# Fitting a nanobody to a putative deoxyribonucleotidase

This site on the putative 5'(3')-deoxyribonucleotidase of *Chlorobaculum tepidum* sets hydrophobic side chains beside acidic loops and exposed backbone. A binder has to cover the greasy surface without stranding polar groups that would otherwise bond to water. Every structure and binding effect described here is computed, not measured.

Target sequence: MGTRWFAKNTTMSKNSIVIGVDLDGVCADFYGRMRQIASEWFERPIDELPEEVSWGLSEWGITNPSQYDSLHRFAVTQRELFSSMEAIPGARKYLRQLSDEGFRIRIITHRLFIHYFHATAVQQTVNWLDSHGIPYWDLCFVKEKTQVGADIYIEDSPENVAQLRGRGLFTICFGNSTNRHIEELRAASWQDVYDMIKAFVT

Starting nanobody: EVQLVESGGGVVQPGGSLRLSCAASGFTSSNRFMYWYRQAAGIERELIATIEPNGKISYVDSVKGRFTISRDNSENTMYLQMNSLRAEDTGLYYCARYRVGGGVRPYWGQGTLVTVSS

Backbone model:
Amino acid sequence: MGTRWFAKNTTMSKNSIVIGVDLDGVCADFYGRMRQIASEWFERPIDELPEEVSWGLSEWGITNPSQYDSLHRFAVTQRELFSSMEAIPGARKYLRQLSDEGFRIRIITHRLFIHYFHATAVQQTVNWLDSHGIPYWDLCFVKEKTQVGADIYIEDSPENVAQLRGRGLFTICFGNSTNRHIEELRAASWQDVYDMIKAFVT
Amino acid sequence: EVQLVESGGGVVQPGGSLRLSCAASGFTSSNRFMYWYRQAAGIERELIATIEPNGKISYVDSVKGRFTISRDNSENTMYLQMNSLRAEDTGLYYCARYRVGGGVRPYWGQGTLVTVSS
Repeated sequence: MGTRWFAKNTTMSKNSIVIGVDLDGVCADFYGRMRQIASEWFERPIDELPEEVSWGLSEWGITNPSQYDSLHRFAVTQRELFSSMEAIPGARKYLRQLSDEGFRIRIITHRLFIHYFHATAVQQTVNWLDSHGIPYWDLCFVKEKTQVGADIYIEDSPENVAQLRGRGLFTICFGNSTNRHIEELRAASWQDVYDMIKAFVT
Repeated sequence: EVQLVESGGGVVQPGGSLRLSCAASGFTSSNRFMYWYRQAAGIERELIATIEPNGKISYVDSVKGRFTISRDNSENTMYLQMNSLRAEDTGLYYCARYRVGGGVRPYWGQGTLVTVSS
């Protein structure tokens, strides 16, 4: 019987704070890229599609979940949505700075929802992260963010923010037009995210 | 070392008021994120109010306009003034602060019970 690893494990990395970071709407400009794709999909000039949207994108003429799913599937499978988004300003800079300061960056994203296209979604996601220089220690594809441990969460989804906070987890809401009703622990920029994290850990 | 002690709960009629206290020890609460949560029977805890180190205070819609946070920094104590209480406000009220290092866990007290009944 060999020596078990846990017998020599004296501590977890207790100085290593894990930051759980969402991609869409937090690091990657999902709404900006989707607006371009929706313009093509509906055959409407882009200036007819509002930049400020609610969850579900009804402002662009999406009237039900099935219609949203069709557009989303087209975006991922035919227009490389996950590899073609621009980075949200400051994401690379401040995630690099946090990583250099000893925080462990854990990417937690829900992107495996299209049957038979999991490889496509994963490949686009990794390519995007590499090409934009986003540092990460972990990359987690999960629907339920609470199934993955982190010390700090950064989210834009109202449902995810509510779920995480309901479990007592420190969750920063990254502000955009879909989540304006959430005023608590709200960041308007990556600088705000950084400042909140530094105040939290001090 | 770090402790949060909630007090001020009780039984009150609808439309009544209560003032809850959260006495902090082992840290200075005025430079920390502080929270009020509540929990009704059979429901997960609900974040209801936050105060940030910069003094920003935010409330969820269900309590906005009826509940007010204040601080007494000389006593290291946070208060929750609850006015116009309703039956759905019944529950166990906690103040919270997150622990840092070795994994993030909230520091909770035992809570203080608020019962709104006629």

Numbering runs sequentially along each chain, without an antibody scheme. Each step applies swaps to the reference, the best nanobody so far. Swapped residues always belong to the binder, and the residues they touch to the target.

## Step 1

Glu52→Leu, Tyr98→His and Gly102→Asp come together. Glu52 touches target Leu185, while Gly102 has no steady partner. Tyr98 hydrogen-bonds to the Gly168 backbone and lies against Leu169, Phe170 and Phe200. The modelled interaction gets much weaker. No reliable pose emerges, and no single swap can be blamed.

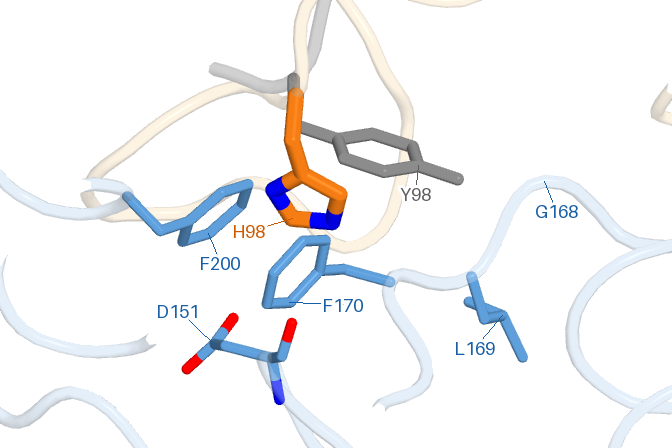
Tyr98→His near target Gly168, Phe170 and Phe200, with the old side chain gray, the new one orange and target residues blue. Dashes in these pictures mark polar contacts in a single prediction; some don't hold up in repeat predictions, and the text doesn't count them.

## Step 2

Phe33→Met joins Glu52→Ile and Tyr98→Asn. Phe33, in CDR1, contacts a hydrophobic patch of target Phe170, Leu185, Met196, Ala199 and Phe200, partly shared with Glu52 and Tyr98. The set is predicted to be very damaging. Placement becomes uncertain, possibly because two aromatic rings leave that patch.

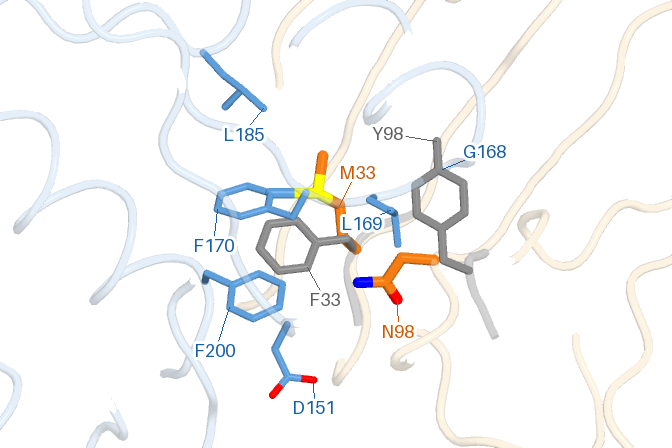
Phe33→Met and Tyr98→Asn with target Phe170, Leu185 and Phe200, the old binder overlaid on the new pose.

## Step 3

Arg32→His replaces a CDR1 residue that hydrogen-bonds to the backbone of target Thr202. The modelled interaction gets weaker. Histidine is shorter and mostly neutral, but without a dependable pose the cause stays unclear.

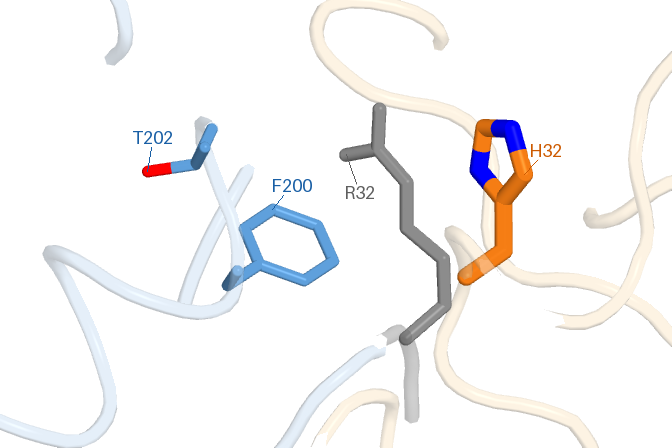
Arg32→His near target Phe200 and Thr202.

## Step 4

Phe33→Arg changes only the ring on the target's hydrophobic patch. The swap is predicted to be highly damaging. No convincing complex forms, probably because a charged group is costly to bury among nonpolar side chains.

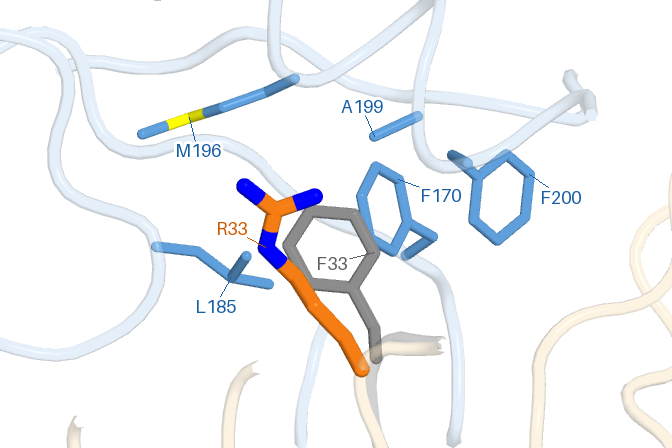
Phe33→Arg among target Phe170, Leu185, Met196 and Phe200.

## Step 5

Glu52→Ile, Tyr98→His and Gly102→Asp alter the CDR2 contact with target Leu185, the CDR3 ring beside Gly168 and a free CDR3 glycine. The modelled interaction weakens greatly, leaving no trustworthy pose. Isoleucine in place of leucine does not rescue the combination from step 1.

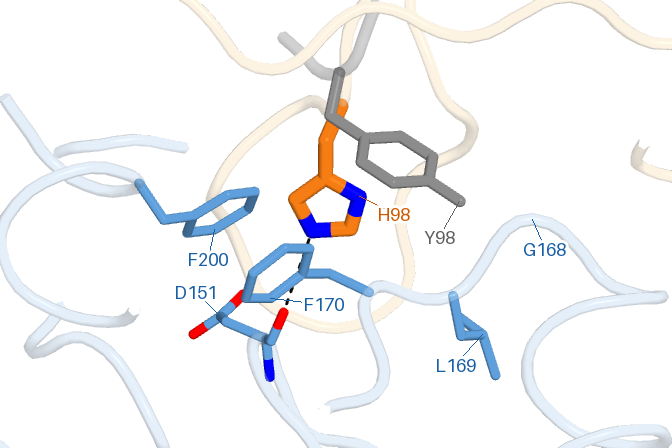
Tyr98→His beside target Gly168, Leu169 and Phe170.

## Step 6

Thr50→His and Val100→Phe enlarge two residues: Thr50 rests on target Glu184, and Val100 on Phe200 and Val201. The pair is predicted to be severely damaging. The nanobody finds no clear position, perhaps through crowding at either site.

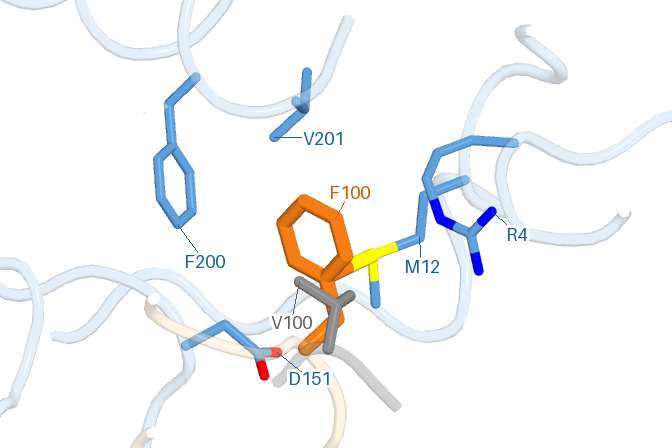
Val100→Phe with target Phe200 and Val201, the old binder overlaid on the new pose.

## Step 7

Phe33→Ala trims the ring on the hydrophobic patch to a methyl group. The modelled interaction becomes far weaker, and the pose unreliable. Since alanine adds no charge, this and step 4 suggest that the ring's nonpolar bulk itself matters.

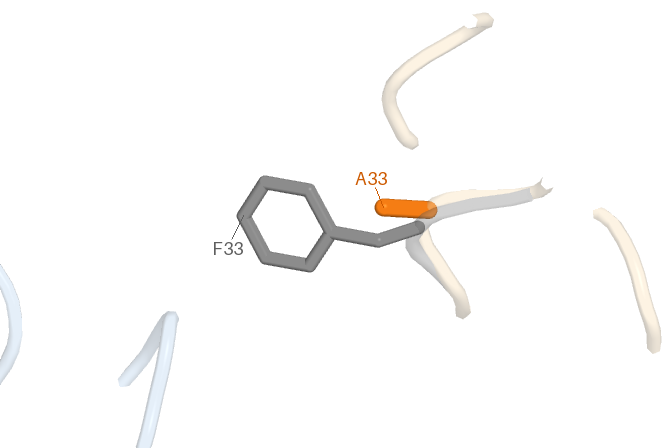
Phe33→Ala, the old binder overlaid on the new pose.

## Step 8

Thr50→Arg, Lys56→Gln and Ser58→Asn face an acidic target loop. Thr50 touches Glu184, Lys56 bonds to the Glu183 backbone, and Ser58 meets both glutamates. The predicted damage is large, with no settled pose. Moving a positive charge from position 56 to 50 apparently cannot sustain this combination.

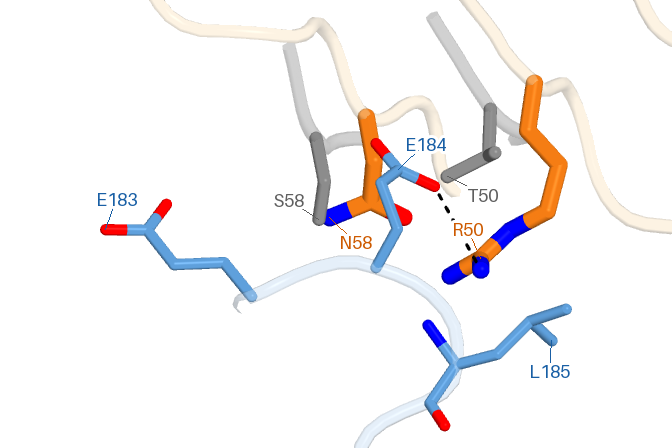
Thr50→Arg and Ser58→Asn near target Glu183, Glu184 and Leu185.

## Step 9

Of Ser29→Leu, Glu52→Tyr and Arg99→Leu, only the second replaces a steady contact, with target Leu185. The set is predicted to be tolerated, ranking about level, and the reference stays.

Tyr52 keeps Leu185 and bonds to its backbone, Leu99 reaches target Thr3 and Trp5, and Leu29 remains free. Binder Arg32 and Ser58 lose their contacts, so gains and losses may cancel.

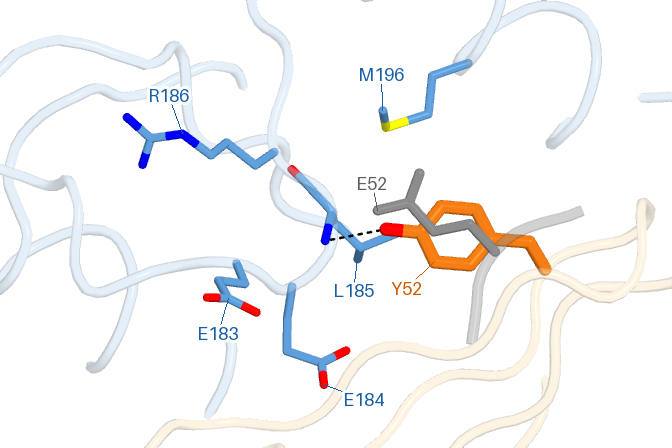
Glu52→Tyr beside target Glu184, Leu185 and Arg186.

## Step 10

Arg32→Tyr, Thr50→Arg and Gly102→Trp span all three CDRs, changing the partners of target Thr202 and Glu184 and the free glycine. A much weaker modelled interaction follows, with doubtful geometry. Thr50→Arg also appears in step 8, but neither step isolates it.

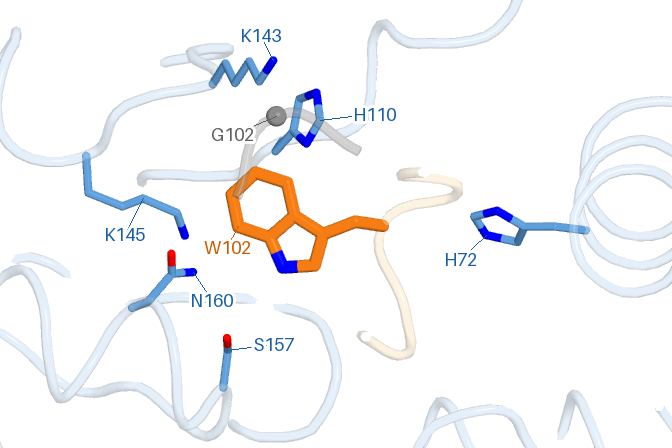
Gly102→Trp with target His72, His110 and Lys143, the old binder overlaid on the new pose.

## Step 11

Pro53→Trp replaces a CDR2 proline that only grazes target Ala199. The modelled interaction gets much stronger, and this variant becomes the reference.

Trp53 lies against Met196 and Ala199 on a target helix, probably extending the hydrophobic cover that binder Phe33 provides. Binder Asn31 and Glu52 gain hydrogen bonds to the backbones of Phe200 and Leu185, respectively, while Arg32 loses its bond to Thr202.

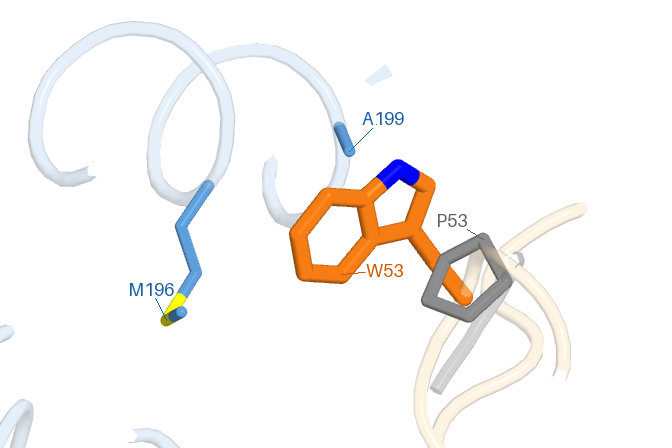
Pro53→Trp beside target Met196 and Ala199.

## Step 12

Phe33→Glu, Tyr59→Ser and Pro106→Tyr change the central ring and two marginal contacts: Tyr59 brushes target Glu183 and Glu184, and Pro106 brushes Gly168. The combination is predicted to be very damaging, and no credible pose remains. A carboxylate facing the hydrophobic patch is a likely contributor, given steps 4 and 7.

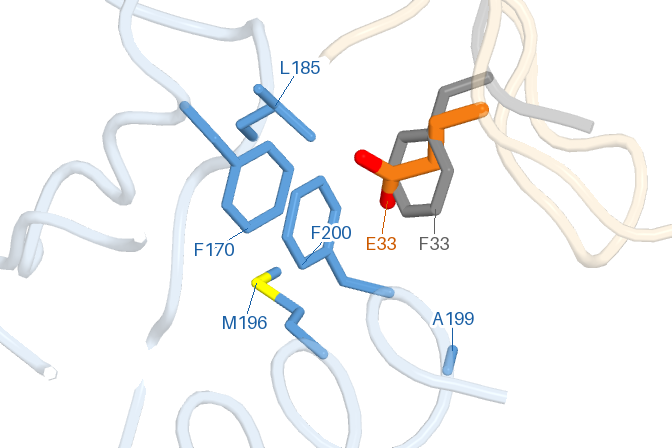
Phe33→Glu among target Phe170, Leu185 and Phe200.

## Step 13

Gly102→Asp and Val104→Ile both sit in CDR3. Gly102 skims target Ser16, while Val104 touches Asp151 and Phe200 and bonds to Asp151 through its own backbone. The modelled interaction gets weaker.

Asp102 finds no steady partner. Ile104 keeps both neighbours but loses the hydrogen bond, and binder Lys56 loses its bond to Glu183. The larger side chain may nudge the loop out of position.

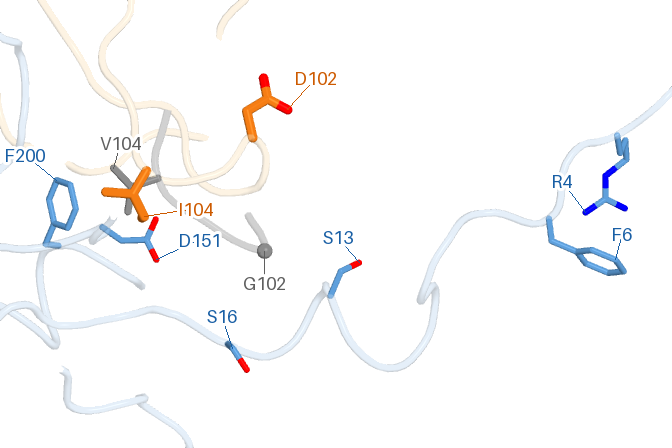
Val104→Ile and Gly102→Asp near target Ser16, Asp151 and Phe200.

## Step 14

Trp53→Ile puts a branched aliphatic group in place of the ring on target Met196 and Ala199. This is predicted to be strongly damaging, and the pose becomes uncertain. Hydrophobicity alone seems insufficient, so the indole's reach and flat face probably matter.

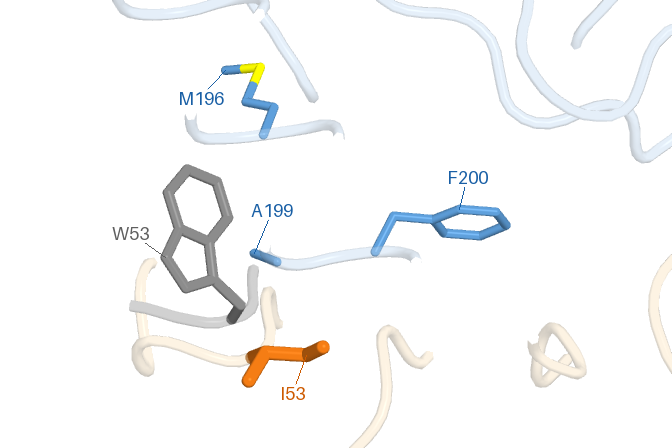
Trp53→Ile near target Met196, Ala199 and Phe200.

## Step 15

Asn31→Tyr, Val104→Arg and Pro106→Thr replace residues that respectively bond to target Phe200, bond to Asp151 and lightly touch Gly168. The modelled interaction is far weaker.

Thr106 gains a hydrogen bond to the Gly168 backbone, but Tyr31 and Arg104 hold no steady contacts. The losses around Asp151 and Phe200 plausibly outweigh that gain.

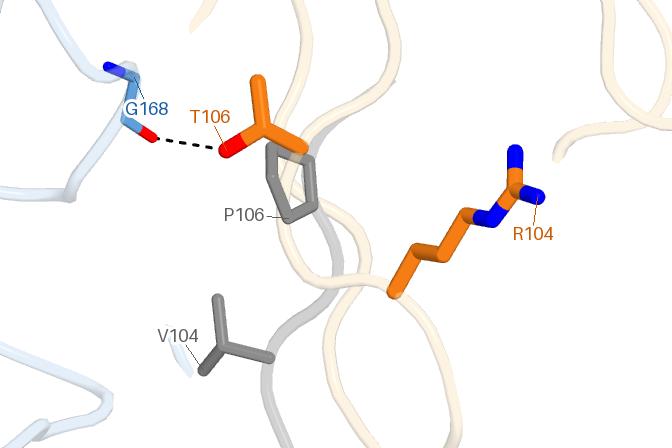
Val104→Arg and Pro106→Thr with target Gly168, the old binder overlaid on the new pose.

## Step 16

Trp53→Met, Tyr98→Met and Val104→Tyr alter contacts with target Met196, Phe170 and Asp151, among others. Heavy damage is predicted, and the nanobody cannot be placed reliably. Lost ring contacts and added bulk at position 104 could each contribute.

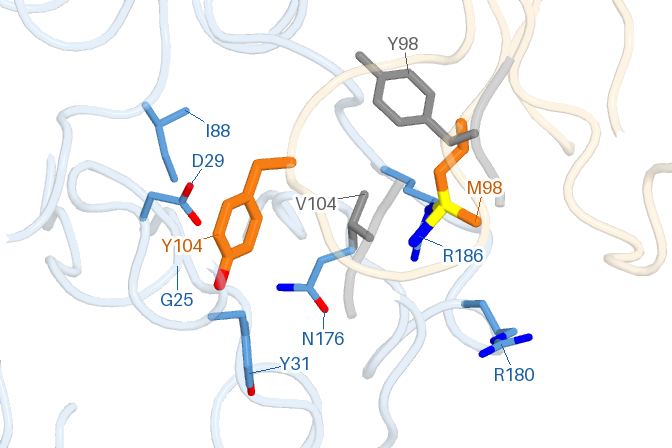
Val104→Tyr and Tyr98→Met with target Asp29, Tyr31 and Arg180, the old binder overlaid on the new pose.

## Step 17

Gly102→Asp is paired with Arg105→Tyr in CDR3. Gly102 scarcely reaches target Ser16, and Arg105 has no steady partner. The pair is predicted to be slightly advantageous and joins Trp53 in the reference.

Tyr105 hydrogen-bonds to target Arg4, Asp102 grazes Arg4, Lys8 and Ser16, and binder Trp53 adds a contact with Asp195. A more negative loop may suit the nearby basic residues, though neither swap is tested alone.

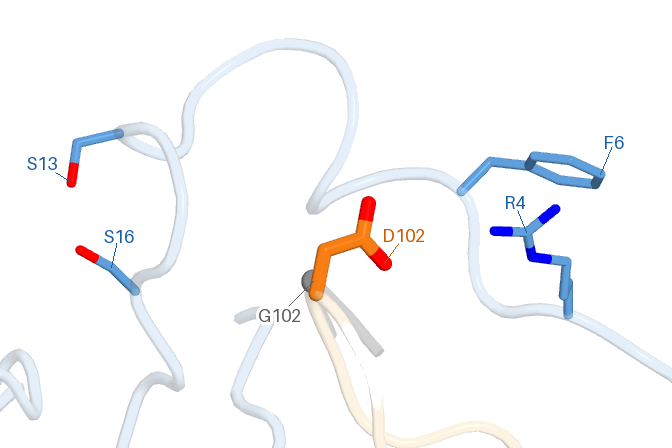
Gly102→Asp near target Arg4, Phe6 and Ser16.

## Step 18

Thr50→His, Trp53→Ala and Pro106→Gln change the residues on target Glu184, on the Met196 helix and at the edge of Gly168. The modelled interaction weakens sharply.

The pose shifts. His50 touches Glu184 and Leu185, and Gln106 bonds to target Trp5 and Gly168. However, Ala53 hardly reaches Ala199, and binder Phe33 loses Met196. The new contacts apparently cannot compensate for uncovering the helix.

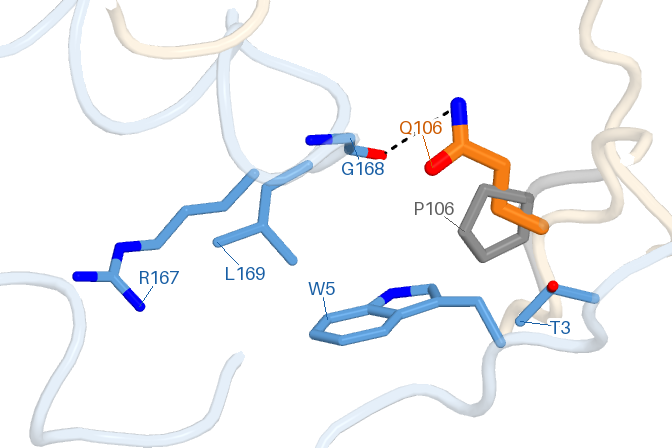
Pro106→Gln near target Trp5, Arg167 and Gly168.

## Step 19

Ser29→Leu, Tyr98→His and Pro106→Ile alter a free CDR1 residue, the ring bonded to target Gly168 and the proline grazing it. The modelled interaction gets slightly stronger, and all three enter the reference.

His98 keeps the backbone bond and the contacts with Phe170 and Phe200. Ile106 rests against Gly168, a possible source of the gain, while Leu29 stays free. Since this reference carries both His98 and Asp102, suspicion in steps 1 and 5 turns toward position 52, although the surrounding sequence differs.

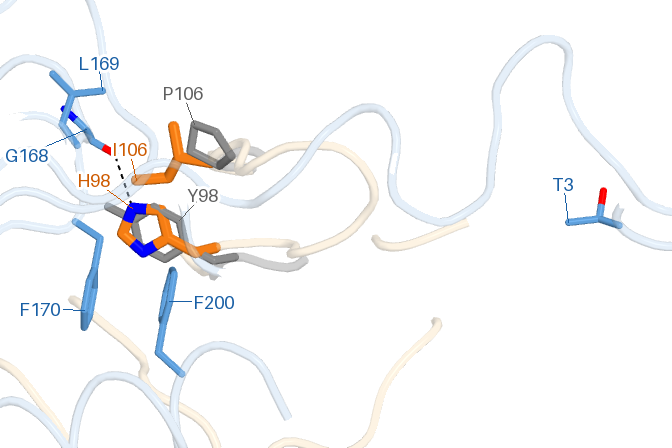
Tyr98→His and Pro106→Ile near target Gly168, Phe170 and Phe200.

## What this target wants

The step 19 design ranks highest, with a predicted interaction far stronger than the start's and a confidently modelled interface. It carries Ser29→Leu, Pro53→Trp, Tyr98→His, Gly102→Asp, Arg105→Tyr and Pro106→Ile.

Final sequence: EVQLVESGGGVVQPGGSLRLSCAASGFTLSNRFMYWYRQAAGIERELIATIEWNGKISYVDSVKGRFTISRDNSENTMYLQMNSLRAEDTGLYYCARHRVGDGVYIYWGQGTLVTVSS

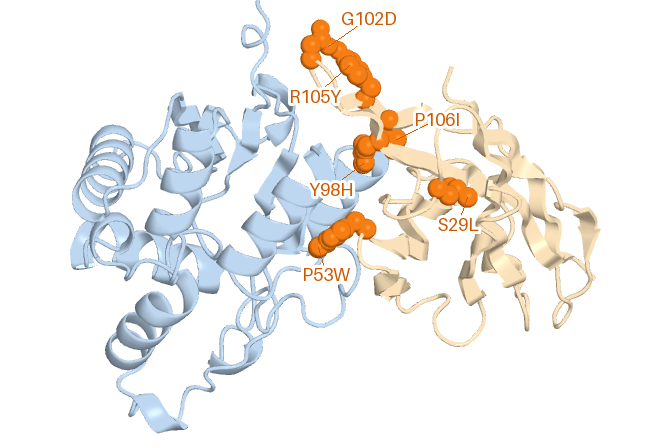
The final complex, with the target pale blue, the binder pale orange and side chains that differ from the start as orange spheres.

The predictions chiefly favor aromatic cover of the hydrophobic patch: binder Phe33 at its centre and Trp53 over target Met196 and Ala199. Single swaps support both. Position 98 accepts tyrosine or histidine, rings that also hydrogen-bond to the target's Gly168 backbone. Binder Val100, Val104 and Ile106 supply compact nonpolar contacts, though the evidence for them comes from combined swaps.

Around this core, the favored design keeps polar partners for the target backbone: binder Tyr37 for Arg165, Glu52 for Leu185 and Lys56 for Glu183. Binder Lys64 forms a salt bridge with Glu183, and the Val104 backbone bonds to target Asp151.

The predictions disfavor charged or tiny residues at binder position 33 and smaller replacements for Trp53. More tentatively, they argue against aliphatic residues at 52 and extra bulk at 50, 100 or 104.